Designing a minibinder against a four helix bundle protein

The target is a four helix bundle protein with this sequence: MKNDNVVQIKSYAFAVRIIKVFKFLSEQKKEFILSKQLLRCGTSIGVNIEKAIGGQSGKDFFAKLTISYKEARETHYWIRLLKDTNYLSVDEADSLLKDVEELL

The binder starts from this sequence: GALEAAKAYSRKLKSILDQFDEAPKSDHVTRRALQNDAFETFRRSYQVAKANGLLGTFDELLGQI

In silico complex, binder last:
Amino acid sequence: MKNDNVVQIKSYAFAVRIIKVFKFLSEQKKEFILSKQLLRCGTSIGVNIEKAIGGQSGKDFFAKLTISYKEARETHYWIRLLKDTNYLSVDEADSLLKDVEELL
Amino acid sequence: GALEAAKAYSRKLKSILDQFDEAPKSDHVTRRALQNDAFETFRRSYQVAKANGLLGTFDELLGQI
């Protein structure tokens, strides 16, 4: 059932997009510190969705879901900072913010 | 109001998690359906809280589950 995996599909696609953003920031903008933070938290959203789905108890499932939520909030913060410091264009940042807001 | 809705979503999340724990572990269909219900309930709770300026309350209620 593909519909049962919507959050997995979206979080994976977002992680791929975050890796591309990391490469752009590091290679084109020579930004190596915030981009690593974005990479970690942006890809962790999907990692924790996977852990939640694999959970054997409701408590474990909810704990991982909550971690994924917190990583998404952190990712939203870093994207806003990169937008406001002109490392990301307004259009790119707003598109990324829309994506992460759909995961929230 | 919006506060009451946030509390109702929190209770619904607790109920879903309890049902998940009660379902036989071999009942993969029921357990996955409960996970999907929890994902959607969490998302709806977040969106309502965000729209009403209650993200602080949302975060507190999550910690109580």

All structures and changes in binding described here are computer predictions, not laboratory measurements.

What does I65F do at the very end of the binder chain?

Prediction: The replacement is predicted to be very harmful, so the starting sequence remains the working design. Both side chains rest against target F62, and binder L13 now reaches that residue too. The contacts alone do not explain the loss, though a rigid ring may fit here less well than isoleucine.

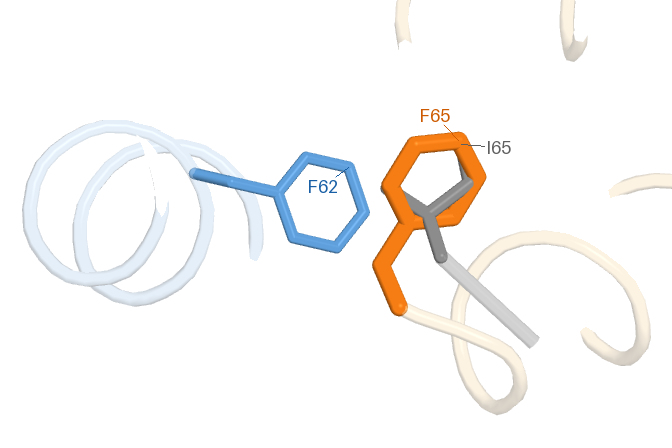
I65F beside target F62, with the old side chain in gray, the new one in orange and the target in blue. Only one of the repeated predictions is pictured each time, with dashes for its possible hydrogen bonds; only those that persist from model to model count as bonds in the text.

How does L17E, in the binder's first helix, affect binding?

Prediction: This mutant is expected to be a much weaker binder. Leucine lies against target G58, F61 and F62. Glutamate hydrogen-bonds to the backbone of target K59 but loses F61. Around target F62, binder L13 and A38 gain contact while F42 and L62 lose it. A charge probably disrupts this hydrophobic cluster.

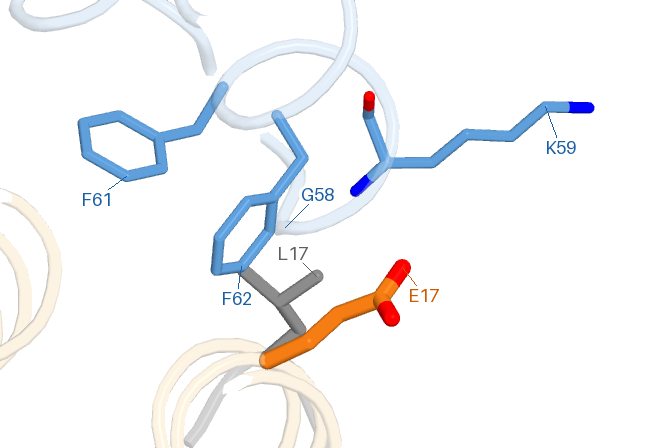
L17E with target G58, K59, F61 and F62.

What happens with F20A, one turn further along that helix?

Prediction: The predicted effect is strongly negative. The phenylalanine ring covers target S57 and G58, where a loop runs into a helix, whereas alanine makes no lasting contact. Glycine leaves its backbone accessible to a flat ring, and a new contact between binder L13 and target F62 apparently cannot replace that cover.

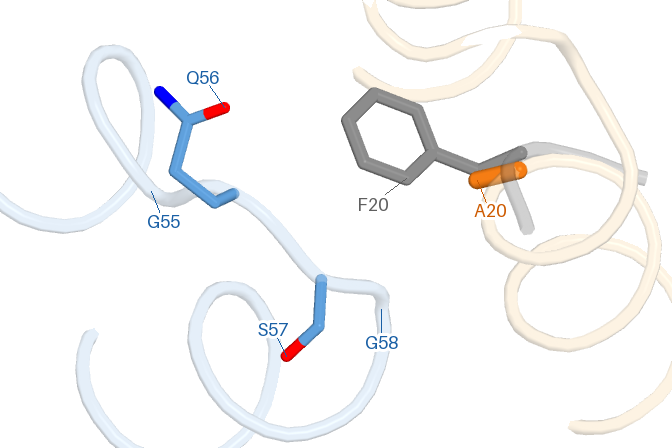
F20A with target G55, Q56, S57 and G58.

Does A6L, early in the binder's first helix, make a difference?

Prediction: It is predicted to be helpful, and A6L enters the working design. Neither alanine nor leucine has a steady contact with the target, so the interface offers no explanation. The larger side chain might support the binder's own fold.

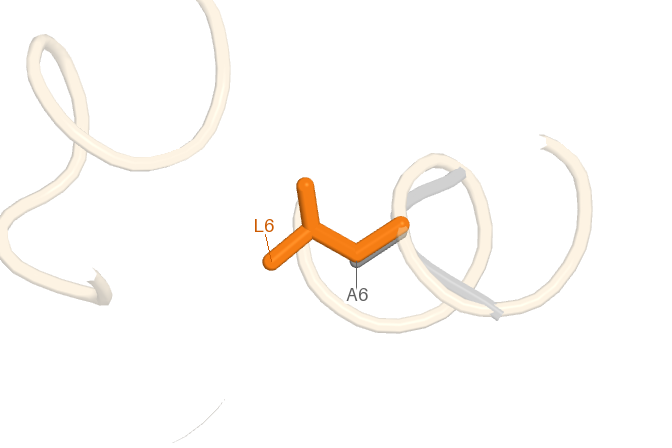
A6L, with no target residue near enough to be drawn.

What follows from D59E in the binder's third helix?

Prediction: Little change in binding is expected, and aspartate stays. Either acid forms a hydrogen bond with target Y69 and a salt bridge with target R73, which may explain the tie. Glutamate also leans on Y69, while binder L62 loses it. Elsewhere, binder R32 and N36 leave target D4, and R32 hydrogen-bonds to target N5.

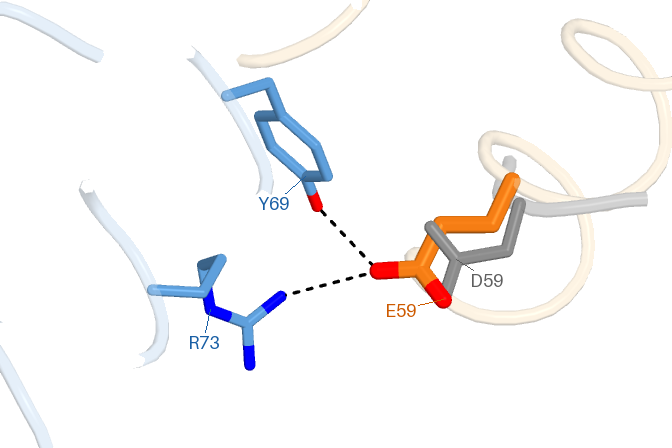
D59E with target Y69 and R73.

How does the binder fare with F39L in its second helix?

Prediction: The mutant is expected to be a weaker binder and is set aside. In the working design, phenylalanine spans a hydrophobic patch made of target V7, I49, I53, F61 and L65. Leucine keeps only V7 and L65. Being hydrophobic seems insufficient here, and the size or flatness of the ring may matter.

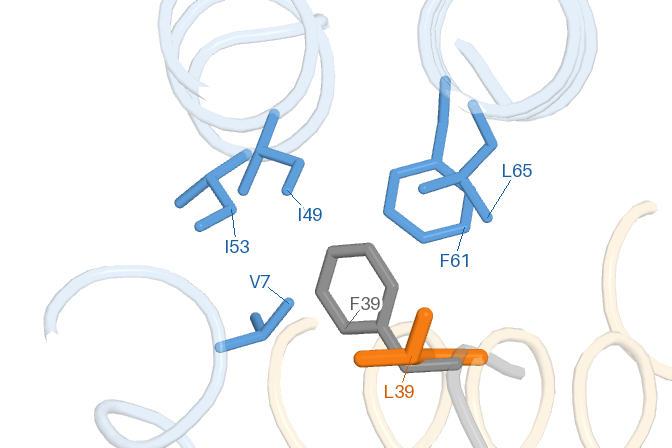
F39L with target V7, I49, I53, F61 and L65.

What about R43V, a turn later in the same helix?

Prediction: A large negative effect is predicted. Arginine and valine both touch target L104, but in the mutant binder F39 loses target I49. That is a small change for so large an effect. Valine branches close to the backbone and tends to suit helices poorly, so it may unsettle this stretch.

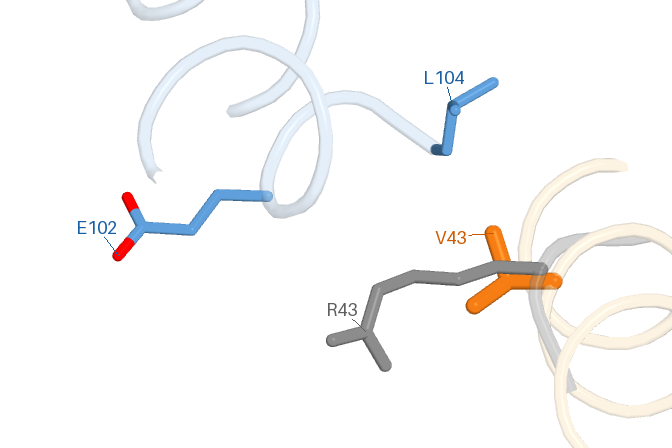
R43V with target E102 and L104.

What is the effect of L62I in the binder's third helix?

Prediction: The predicted effect is positive, and the working design becomes A6L/L62I. Isoleucine sits against target F62 and Y69, just as leucine does. Since the partners are unchanged and the side chains differ only in branching, the gain may come from a better fit to those aromatic rings.

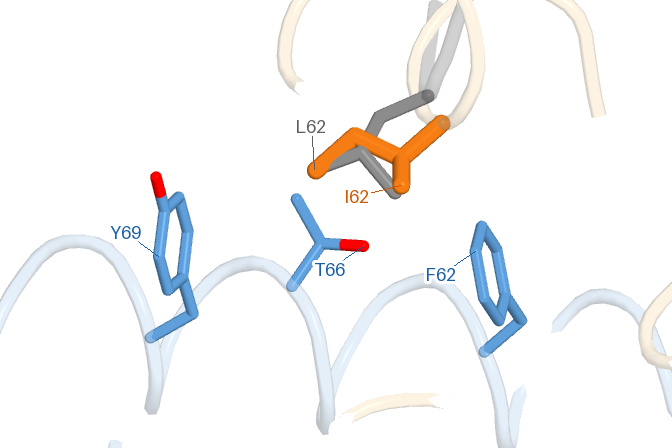
L62I with target F62, T66 and Y69.

Does K50R, late in the binder's second helix, alter binding?

Prediction: The replacement is predicted to be harmless but brings no gain, so lysine stays. Lysine only grazes target E101, whereas arginine forms a salt bridge with it. Charged groups give up favorable interactions with water when they pair, which could cancel the benefit.

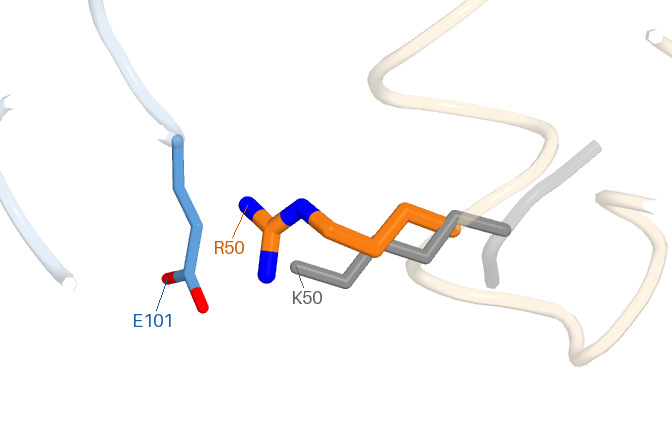
K50R with target E101.

What comes of Y46S, also in the second helix?

Prediction: Binding is expected to stay about the same, and the replacement is not kept. Tyrosine lies against target Y69 and L104. Serine trades that packing for a hydrogen bond to the L104 backbone, and binder D59 loses its hydrogen bond to target Y69. The new bond may compensate, or the ring may contribute little.

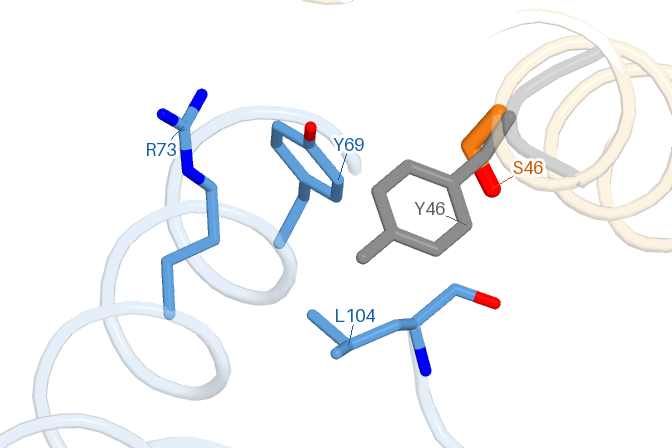
Y46S with target Y69, R73 and L104.

How does F20Q play out in the binder's first helix?

Prediction: It is predicted to be very harmful. Glutamine touches target F61 instead of S57 and G58, and binder R31 loses its hydrogen bond to the backbone of target Q56. Together with F20A, this suggests that the site favors a broad ring that neither a small nor a flexible polar side chain can imitate.

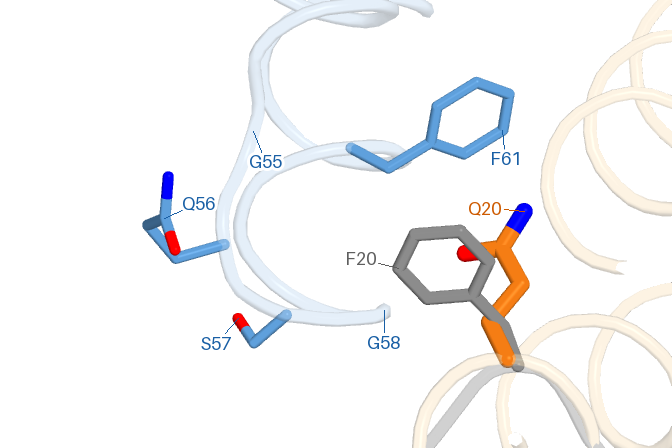
F20Q with target Q56, S57, G58 and F61.

What does F39Y do in the binder's second helix?

Prediction: The predicted effect is neutral, and phenylalanine stays. Tyrosine keeps target V7 and L65 but loses I49, I53 and F61, while binder R43 gains a hydrogen bond to the backbone of target L104. Leucine loses the same partners and fares worse, so those losses alone cannot decide the outcome. The retained ring or the added bond may make the difference.

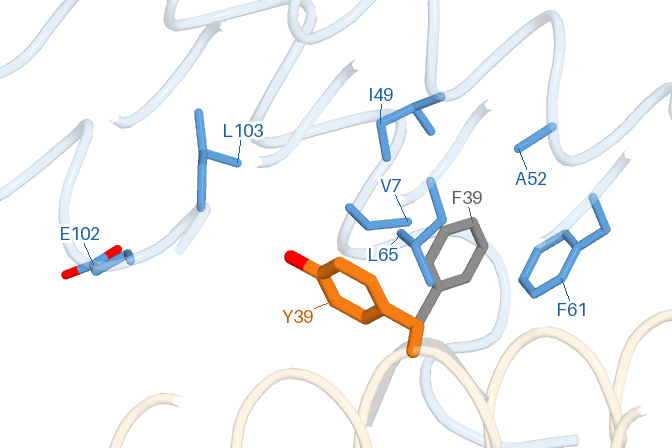
F39Y with target residues including V7, I49, F61 and L65.

And A38E, at the neighboring binder position?

Prediction: A much weaker binder is expected. Alanine nestles against target F61. Glutamate touches both F61 and F62, but binder L17 loses target F61, binder Q35 stops packing against target I53, and binder F39 loses target I49. A longer, charged side chain probably crowds this hydrophobic region.

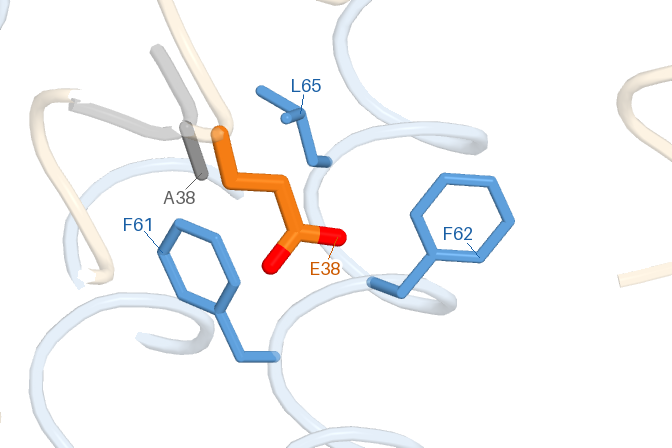
A38E with target F61, F62 and L65.

What happens with I65V at the binder's tail?

Prediction: This replacement is predicted to be harmless, and with no advantage it is not carried forward. Valine keeps isoleucine's contact with target F62. It is one carbon smaller but branches in the same way, which seems to be enough.

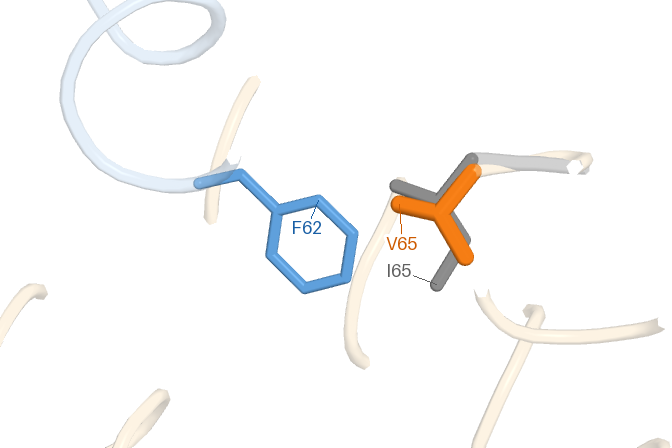
I65V with target F62.

How does I65A compare with the working design?

Prediction: The predicted effect is strongly negative. Alanine still touches target F62, while binder K25 loses its hydrogen bond to the backbone of target Q56. A lone methyl group likely covers too little of the target's ring compared with isoleucine or valine.

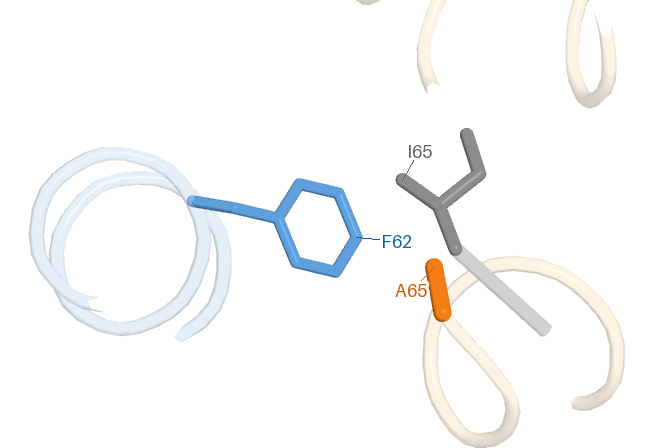
I65A with target F62.

What about I65Y at the same position?

Prediction: This mutant is expected to be a far weaker binder. Tyrosine keeps the contact with target F62, and binder R32 gains a hydrogen bond to target N5. Every residue tried here touches F62, so shape is the likelier explanation: isoleucine and valine fit, alanine seems too small, and the aromatic rings seem too bulky.

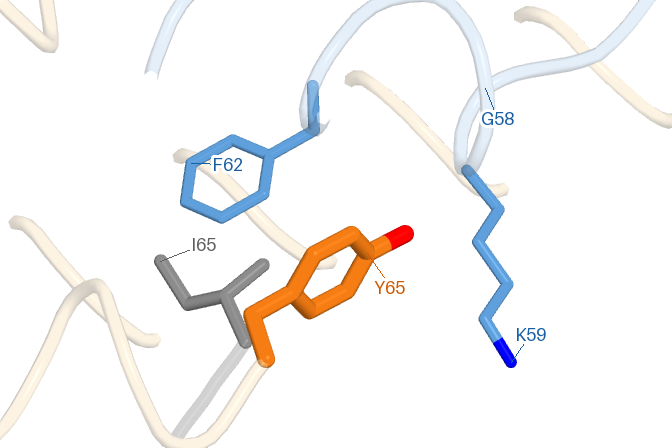
I65Y with target G58, K59 and F62.

Does K25R, in the loop after the binder's first helix, change anything?

Prediction: No appreciable effect is predicted, so lysine remains. Lysine hydrogen-bonds to the backbone of target Q56, and arginine also bonds to that residue. Both are long, positively charged donors and appear interchangeable beside this target loop.

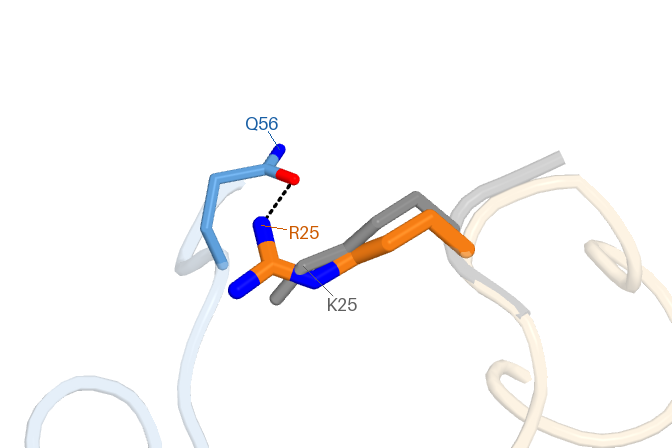
K25R with target Q56.

What is the effect of R43H in the binder's second helix?

Prediction: It is predicted to be helpful, and the working design becomes A6L/R43H/L62I. Before the replacement, arginine only brushes target E102 and L104. Histidine settles against E102 and hydrogen-bonds to the L104 backbone. Its compact polar ring may hold this position more steadily than flexible arginine, while offering a bond that valine's side chain cannot make.

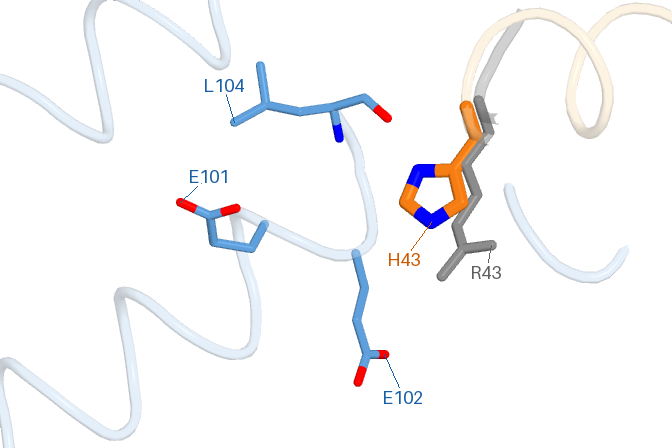
R43H with target E101, E102 and L104.

How does the binder respond to R31K, early in its second helix?

Prediction: The replacement is predicted to be harmless, with no gain, and arginine stays. Arginine hydrogen-bonds to the backbone of target Q56, whereas lysine has no lasting target contact. Binder K25 loses its bond to that backbone as well, which suggests that these bonds are dispensable in this design.

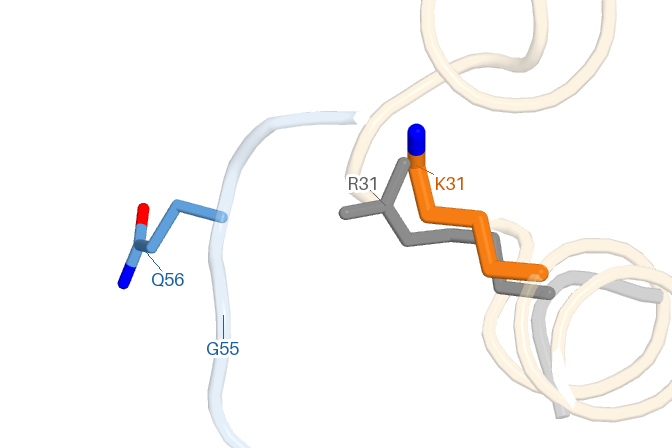
R31K with target G55 and Q56.

The best design overall is A6L/R43H/L62I. It is expected to be a much stronger binder than the starting design, and its interface is predicted with confidence.

Its sequence is: GALEALKAYSRKLKSILDQFDEAPKSDHVTRRALQNDAFETFHRSYQVAKANGLLGTFDELIGQI

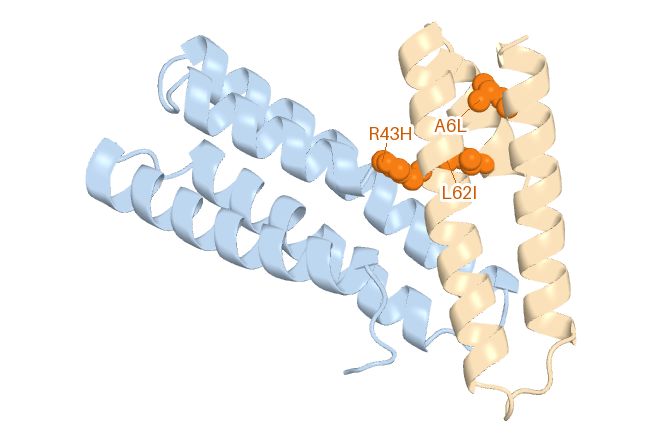
The whole final complex, with the target in pale blue, the binder in pale orange and the side chains changed by A6L/R43H/L62I as orange spheres.

The predictions favor a binder that fits hydrophobic side chains closely around target F61 and F62 and the nearby G58, L65 and Y69. On the binder, that means leucine at 17, phenylalanine at 20, a small alanine at 38, an aromatic ring at 39, isoleucine at 62, and isoleucine or valine at 65. Binder D21, Q35, F42 and F58 also line the modelled interface, but no mutant tests them. Away from the target, leucine is preferred to alanine at binder position 6.

Among the polar positions, the predictions favor histidine at binder position 43, against target E102 and the L104 backbone. They allow more freedom elsewhere on the binder: lysine or arginine at 25, 31 and 50, either acid at 59, and tyrosine or serine at 46, each tested separately. The binder replacements they argue against are glutamate at 17 or 38, alanine or glutamine at 20, leucine at 39, valine at 43, and either alanine or an aromatic ring at 65.